The target was a bacterial type II toxin-antitoxin system HicA family toxin.

Target sequence: MSSLPAVTGQRLIKALRKIGFEVIRKKGSHNFLQHPDGRCTVVPVHSGETIGRGLLAQIIRDCETSVEEIKRLL

Starting nanobody, numbered sequentially along the chain: QLQLVESGGGLVQAGGSLRLSCTASGSAFIMGWFRQGPGKEREFVASITSDASATYYADSVKGRFTISRDNAKNTLYLQMNSLKSEDTAVYYCAAVNFDSSGRKSYHWGKGTRVTVSS

Folding the sequences together gives this model.
């Protein structure tokens, strides 16, 4: 966790799709993602802005993945 | 405070059918069903978005279970067909909301027991 990447919402969504998540709904800047096994999370997309570190950590927890796996998929 | 009340559980023979219901005291972004079998962790069964635009199923129940909702009454249904002994579990209605900071929260009912006998 000490090495959380600086990543935009768009890049994060692309990475999450590689492990089976799909955007199921958009509401404003919020992209709601769900995996066929029921895991779900929300990723905000703002042009050019990176995801805050606290929110990124929560998204990683929601998706039951790791910083290492996300870095490999970016 | 969102409250979820399940009903419809019971004893059914393998190959049979059962319909579960869940009445919610308010709205949630995603609603669904989870189950916990004897000695197992809670696992996802099915979900549906609040506008019913998307449904998702665990592989183990695809083709046998159907999730639906009655938009007028905040009621969620799970039609379970072709039941197998491995479907024996306590079934929990769940609702998922996200706050303004993106934090996920689950709301759970007390569960309804389904027992599938051979």
């Amino acid at each position: 966790m000490s090495s959380l990447p600086a990543v935009t919402g768009q890049r994060l969504i692309k990475a999450l799709r590689k492990i089976g998540f799909e955007v199921i709904r958009k509401k404003g800047s919020h992209n709601f993602l769900q995996h066929p096994d029921g895991r779900c999370t929300v990723v905000p997309v703002h042009s050019g802005e990176t995801i805050g570190r606290g929110l990124l950590a929560q998204i990683i927890r929601d998706c039951e993945t790791s910083v290492e796996e996300i870095k490999r998929l970016l | 405070q969102l409250q979820l009340v399940e009903s419809g559980g019971g004893l059914v023979q393998a190959g049979g059918s059962l319909r579960l219901s869940c009445t919610a005291s308010g709205s949630a972004f995603i609603m669904g069903w989870f189950r916990q079998g004897p000695g197992k962790e809670r696992e996802f069964v099915a979900s549906i978005t609040s506008d019913a635009s998307a449904t998702y199923y665990a592989d183990s129940v695809k083709g046998r279970f159907t999730i639906s909702r009655d938009n007028a009454k905040n009621t969620l249904y799970l039609q379970m067909n072709s039941l197998k002994s491995e479907d024996t579990a306590v079934y929990y209605c769940a609702a998922v909301n996200f706050d303004s900071s993106g934090r996920k929260s689950y709301h759970w009912g007390k569960g309804t027991r389904v027992t599938v006998s051979s």

Nothing was measured: all structures and effects on binding were computed predictions.

## Step 1: G102→L

The binder mutation G102→L was strongly favored by the calculation. Glycine had offered only a backbone hydrogen bond to target Q58, whereas leucine lay against target H30, V42, P44 and L55. Covering this largely nonpolar patch probably explained the gain. The variant became the incumbent, the best design so far and the basis for further mutations.

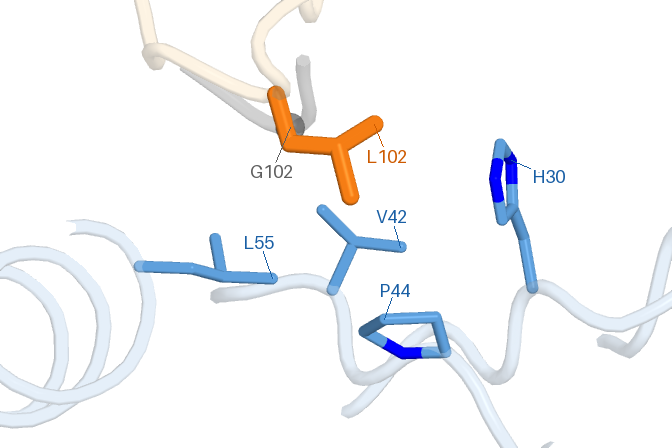
G102→L beside target H30, V42, P44 and L55, with the old residue gray, the new one orange and the target's residues blue. Here and below, any dashes link polar atoms that lie close in one sampled model; the text follows the consensus of the predictions, so the two can differ.

## Step 2: F98→D

With F98→D, the design ranked far worse and was dropped. The phenylalanine had rested on target F32, T41 and V42, all in strands. The variant could not be placed reliably, but a small, charged side chain was presumably a poor substitute for a ring on this surface.

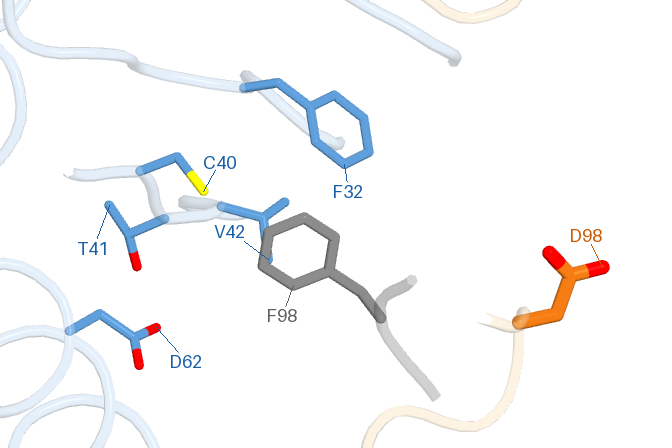
F98→D laid onto the incumbent's pose, near target F32, T41 and V42.

## Step 3: D51→S and L102→F

Together, D51→S and L102→F were predicted to weaken binding greatly, and neither was kept. Serine gave up the salt bridge from binder D51 to target R25. Phenylalanine still met target H30 and V42 but, despite its size, missed P44 and L55. Either loss could have been responsible.

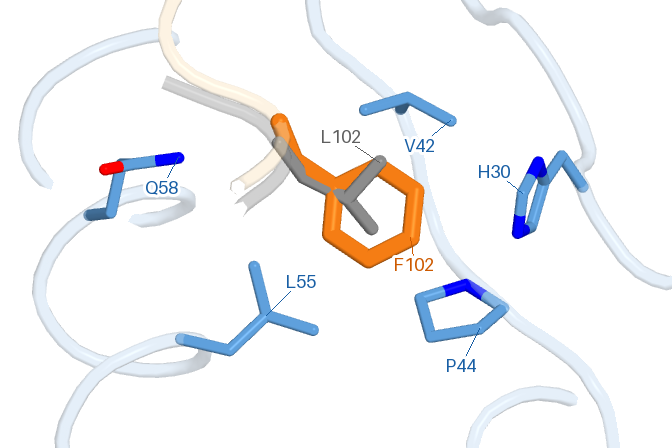
L102→F among target H30, V42, P44 and L55.

## Step 4: D51→Q and K104→H

The pair D51→Q and K104→H underperformed badly in silico, leaving the incumbent in place. Binder D51 had paired with target R25, while binder K104 had touched target C40 and D62 and hydrogen-bonded to the C40 backbone. No dependable pose emerged, so the loss of complementary charges was only a plausible cause.

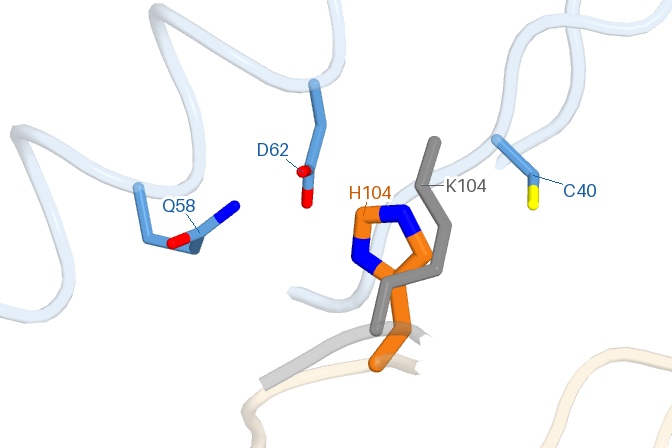
K104→H with target C40, Q58 and D62.

## Step 5: T49→Q and F98→W

Predicted affinity was much lower with T49→Q and F98→W, and both were discarded. Glutamine kept the contact with target R25 and added packing and a backbone hydrogen bond at I24. Tryptophan retained the old ring's partners and also reached target C40. These added contacts did not explain the decline.

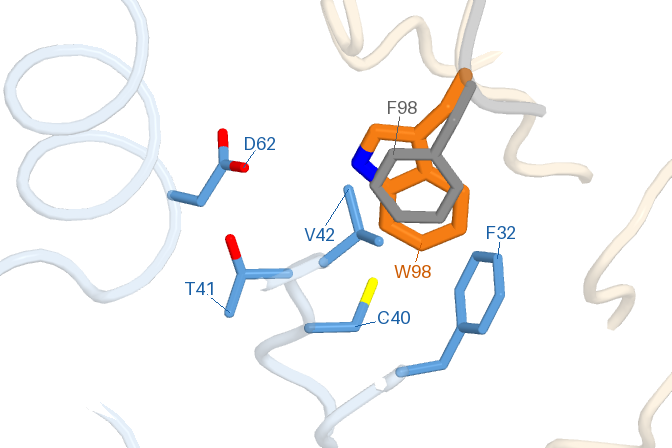
F98→W against target F32, C40, T41 and V42.

## Step 6: Y56→H and R103→F

Combining Y56→H with R103→F was heavily disfavored by the calculation, so the incumbent stood. The tyrosine had lain along target Q34, H35 and P36, and the arginine had only grazed target Q58. The variant's placement was uncertain, and the two effects could not be separated.

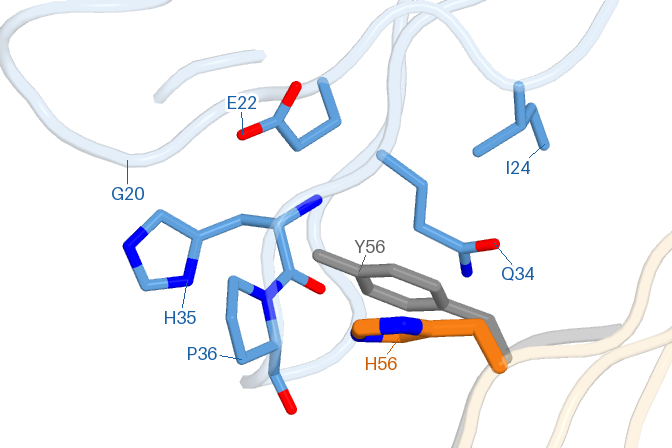
Y56→H superimposed on the incumbent's pose, near target Q34, H35 and P36.

## Step 7: L102→I

L102→I ranked far worse than the incumbent and was rejected. Leucine had spanned target H30, V42, P44 and L55, but its isomer gave no trustworthy pose. Isoleucine is similarly hydrophobic and branches closer to the backbone, which suggested that shape mattered here.

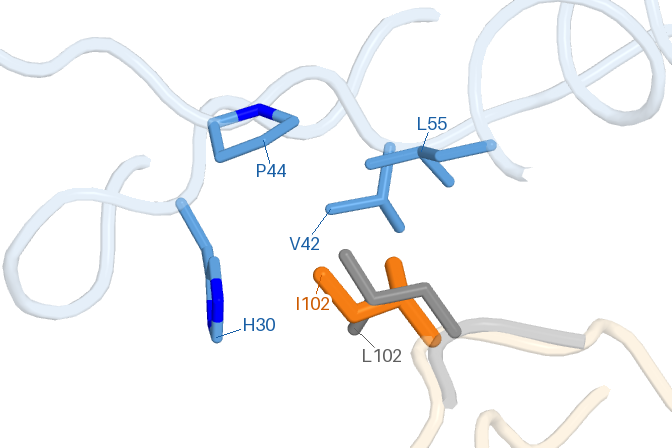
L102→I beside target H30, V42, P44 and L55.

## Step 8: L102→M

L102→M was predicted to weaken binding, though less severely, and leucine stayed. Methionine reached the same target residues, so the contacts alone gave no reason. Its more flexible chain may have cost more to hold in place.

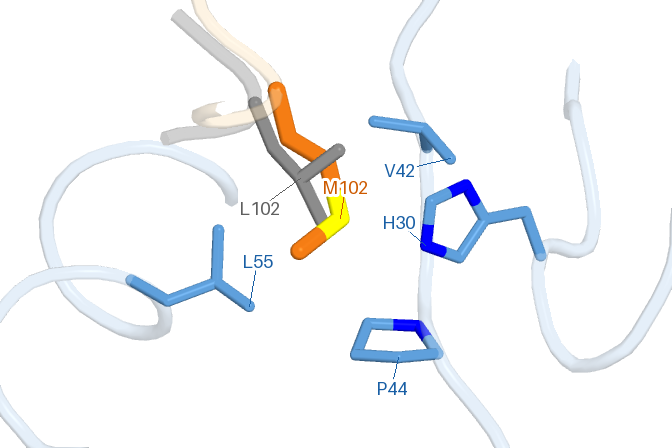
L102→M beside target H30, V42, P44 and L55.

## Step 9: S50→D and Y106→I

The variant carrying S50→D and Y106→I outperformed the incumbent in silico and replaced it. Where serine had only brushed target R25, aspartate formed salt bridges with both R25 and K27. At binder position 106, faint contact with target G38 and C40 gave way to no persistent contact. Charge pairing was the likelier source of the gain, although neither mutation was tested alone.

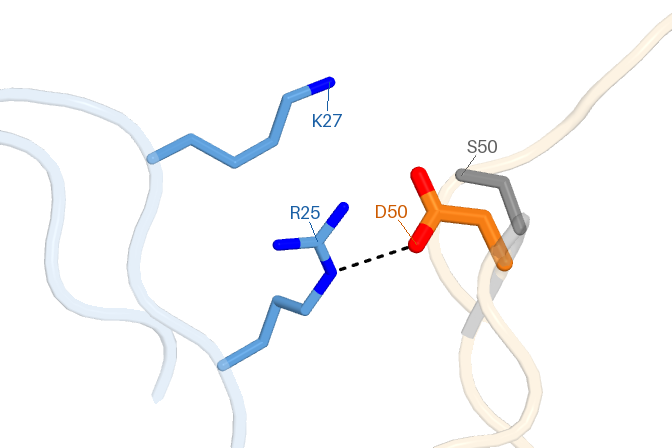
S50→D with target R25 and K27.

## Step 10: S53→E

S53→E left predicted affinity about the same and was not adopted. Serine had skimmed target I24 and R25, and glutamate found no lasting partner. Simply placing another acid near the arginine apparently added little.

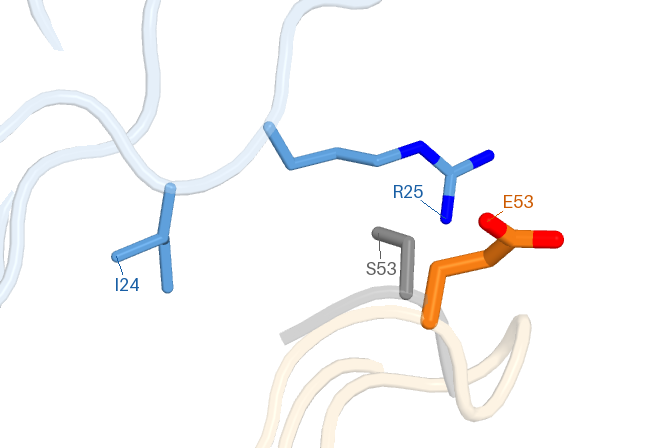
S53→E near target I24 and R25.

## Step 11: F98→V

The calculation strongly disfavored F98→V, and phenylalanine remained. Valine touched target F32 and V42 but lost T41, and a new contact between binder T49 and target R25 did not compensate. The shorter side chain probably covered too little of the strand surface.

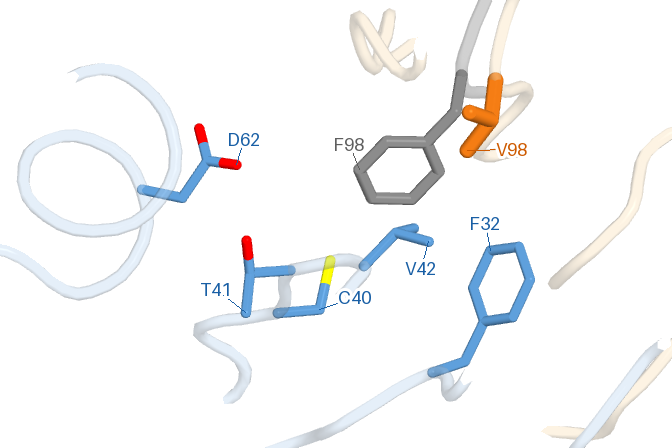
F98→V against target F32, T41 and V42.

## Step 12: F98→Y

F98→Y ranked worse and was set aside. Tyrosine preserved the packing on target F32, T41 and V42, which may have been why it cost less than valine. The contacts did not account for the penalty, though the added hydroxyl may have been awkward to bury.

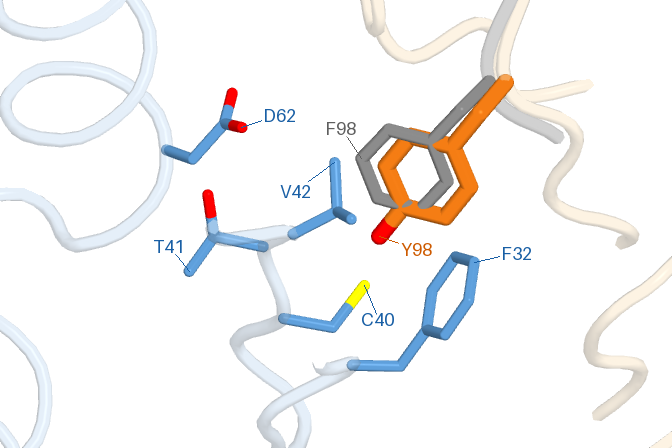
F98→Y against target F32, T41 and V42.

## Step 13: S47→I and Y56→H

Introduced together, S47→I and Y56→H underperformed in silico and were not retained. Isoleucine still touched target Q34 but could not supply serine's hydrogen bond. Histidine kept target Q34 and P36, losing tyrosine's hydrogen bond to E22 and its packing on I24 and H35. Either mutation might have carried the cost.

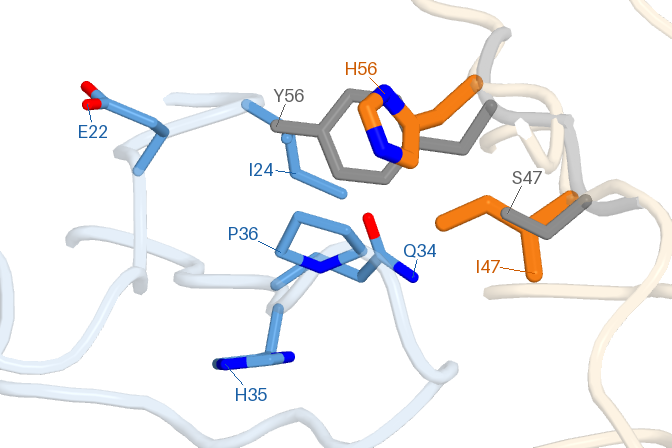
Y56→H and S47→I with target E22, I24, Q34, H35 and P36.

## Step 14: D51→N and F98→L

D51→N with F98→L gave far lower predicted affinity, and the incumbent held. Asparagine stayed against target R25 without the salt bridge, and leucine, like valine, missed target T41. The disturbance also spread: binder Y56 lost target Q34, binder L102 lost target V42, and binder K104 lost its hydrogen bond to target C40. The whole interface may have shifted.

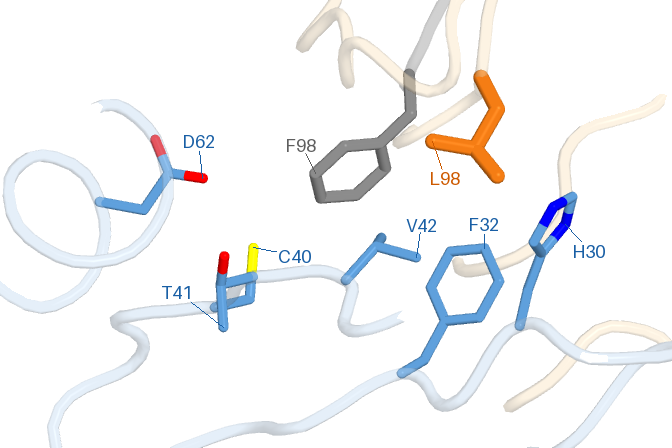
F98→L near target F32, C40, T41 and V42.

## Step 15: Y56→T

Y56→T was predicted to strengthen binding, and this variant became the incumbent. Tyrosine's hydrogen bond to target E22 and its broad packing on I24, Q34, H35 and P36 were exchanged for a hydrogen bond to Q34. A compact polar residue may have suited the site, although the contacts did not settle why it did better.

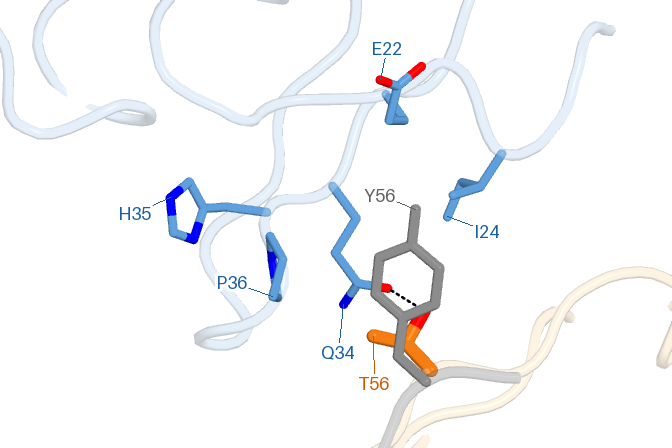
Y56→T with target E22, I24, Q34, H35 and P36.

## Step 16: T49→N and T56→Y

T49→N combined with the reversal T56→Y ranked about level with the incumbent, which was kept. Asparagine, like threonine, hardly reached target I24 and R25. Tyrosine traded the hydrogen bond to target Q34 for packing on I24, Q34 and P36. Elsewhere, binder F29 gained target I24, binder F98 gained target C40, and binder F44 lost target P36. These shifts may have offset the expected cost of restoring tyrosine.

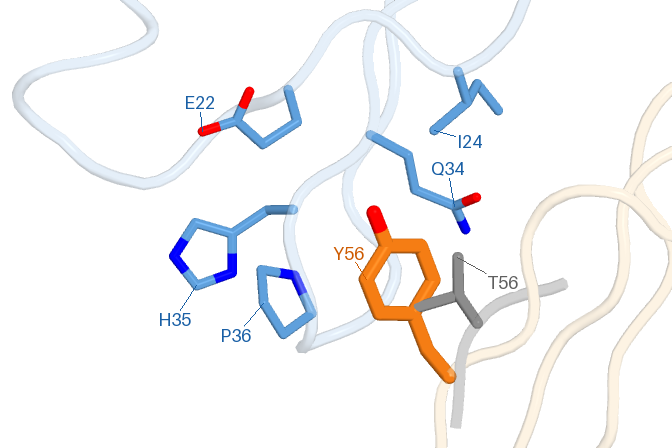
T56→Y near target I24, Q34 and P36.

## Step 17: T56→L

The calculation was essentially indifferent to T56→L, so threonine stayed. Leucine replaced the hydrogen bond to target Q34 with packing on Q34 and P36. Again binder F98 gained target C40 while binder F44 lost target P36, and the exchanges seemed to balance.

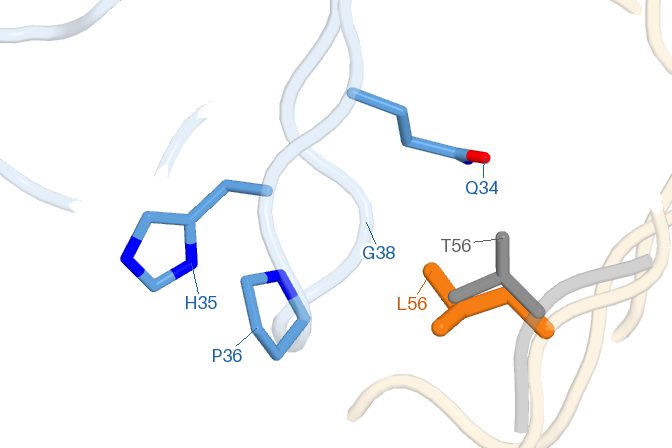
T56→L with target Q34, H35, P36 and G38.

## The resulting design and the target's preferences

The best design carried S50→D, Y56→T, G102→L and Y106→I. It ranked far better than the start, and its interface was predicted with confidence.

Final sequence: QLQLVESGGGLVQAGGSLRLSCTASGSAFIMGWFRQGPGKEREFVASITDDASATTYADSVKGRFTISRDNAKNTLYLQMNSLKSEDTAVYYCAAVNFDSSLRKSIHWGKGTRVTVSS

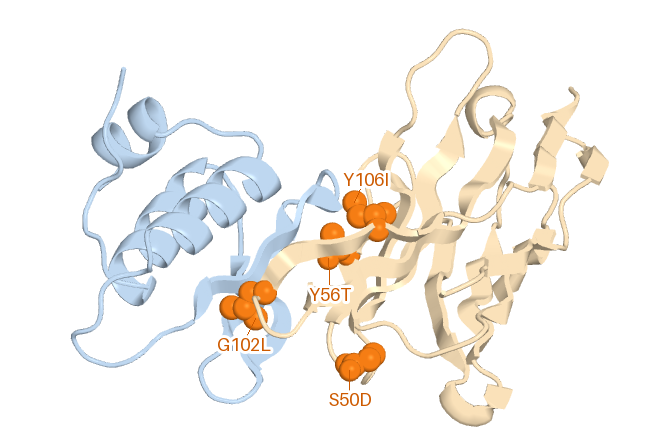
The whole final complex, with the target pale blue, the binder pale orange and side chains that differ from the start as orange spheres.

The predictions favored two hydrophobic anchors of particular shape. One was leucine at binder position 102, on target H30, V42, P44 and L55, where methionine ranked worse and glycine and isoleucine far worse. The other was phenylalanine at binder position 98, on target F32, T41 and V42, where tyrosine was disfavored and valine and aspartate much more so. Phenylalanine at 102, and tryptophan or leucine at 98, appeared only in paired mutations that ranked far worse.

Around these anchors, the favored design placed acids at binder positions 50 and 51 against target R25, and binder K104 against target D62 and the C40 backbone. The small hydroxyl residues S47 and T56 of the binder hydrogen-bonded to target Q34, though position 56 also accepted leucine. Binder F29, I30 and F44 supplied further packing but were never varied.

On these predictions, the changes to avoid were reshaping either anchor and, less certainly because the evidence came from paired mutations, removing the charge of binder D51 or K104 or putting histidine at position 56.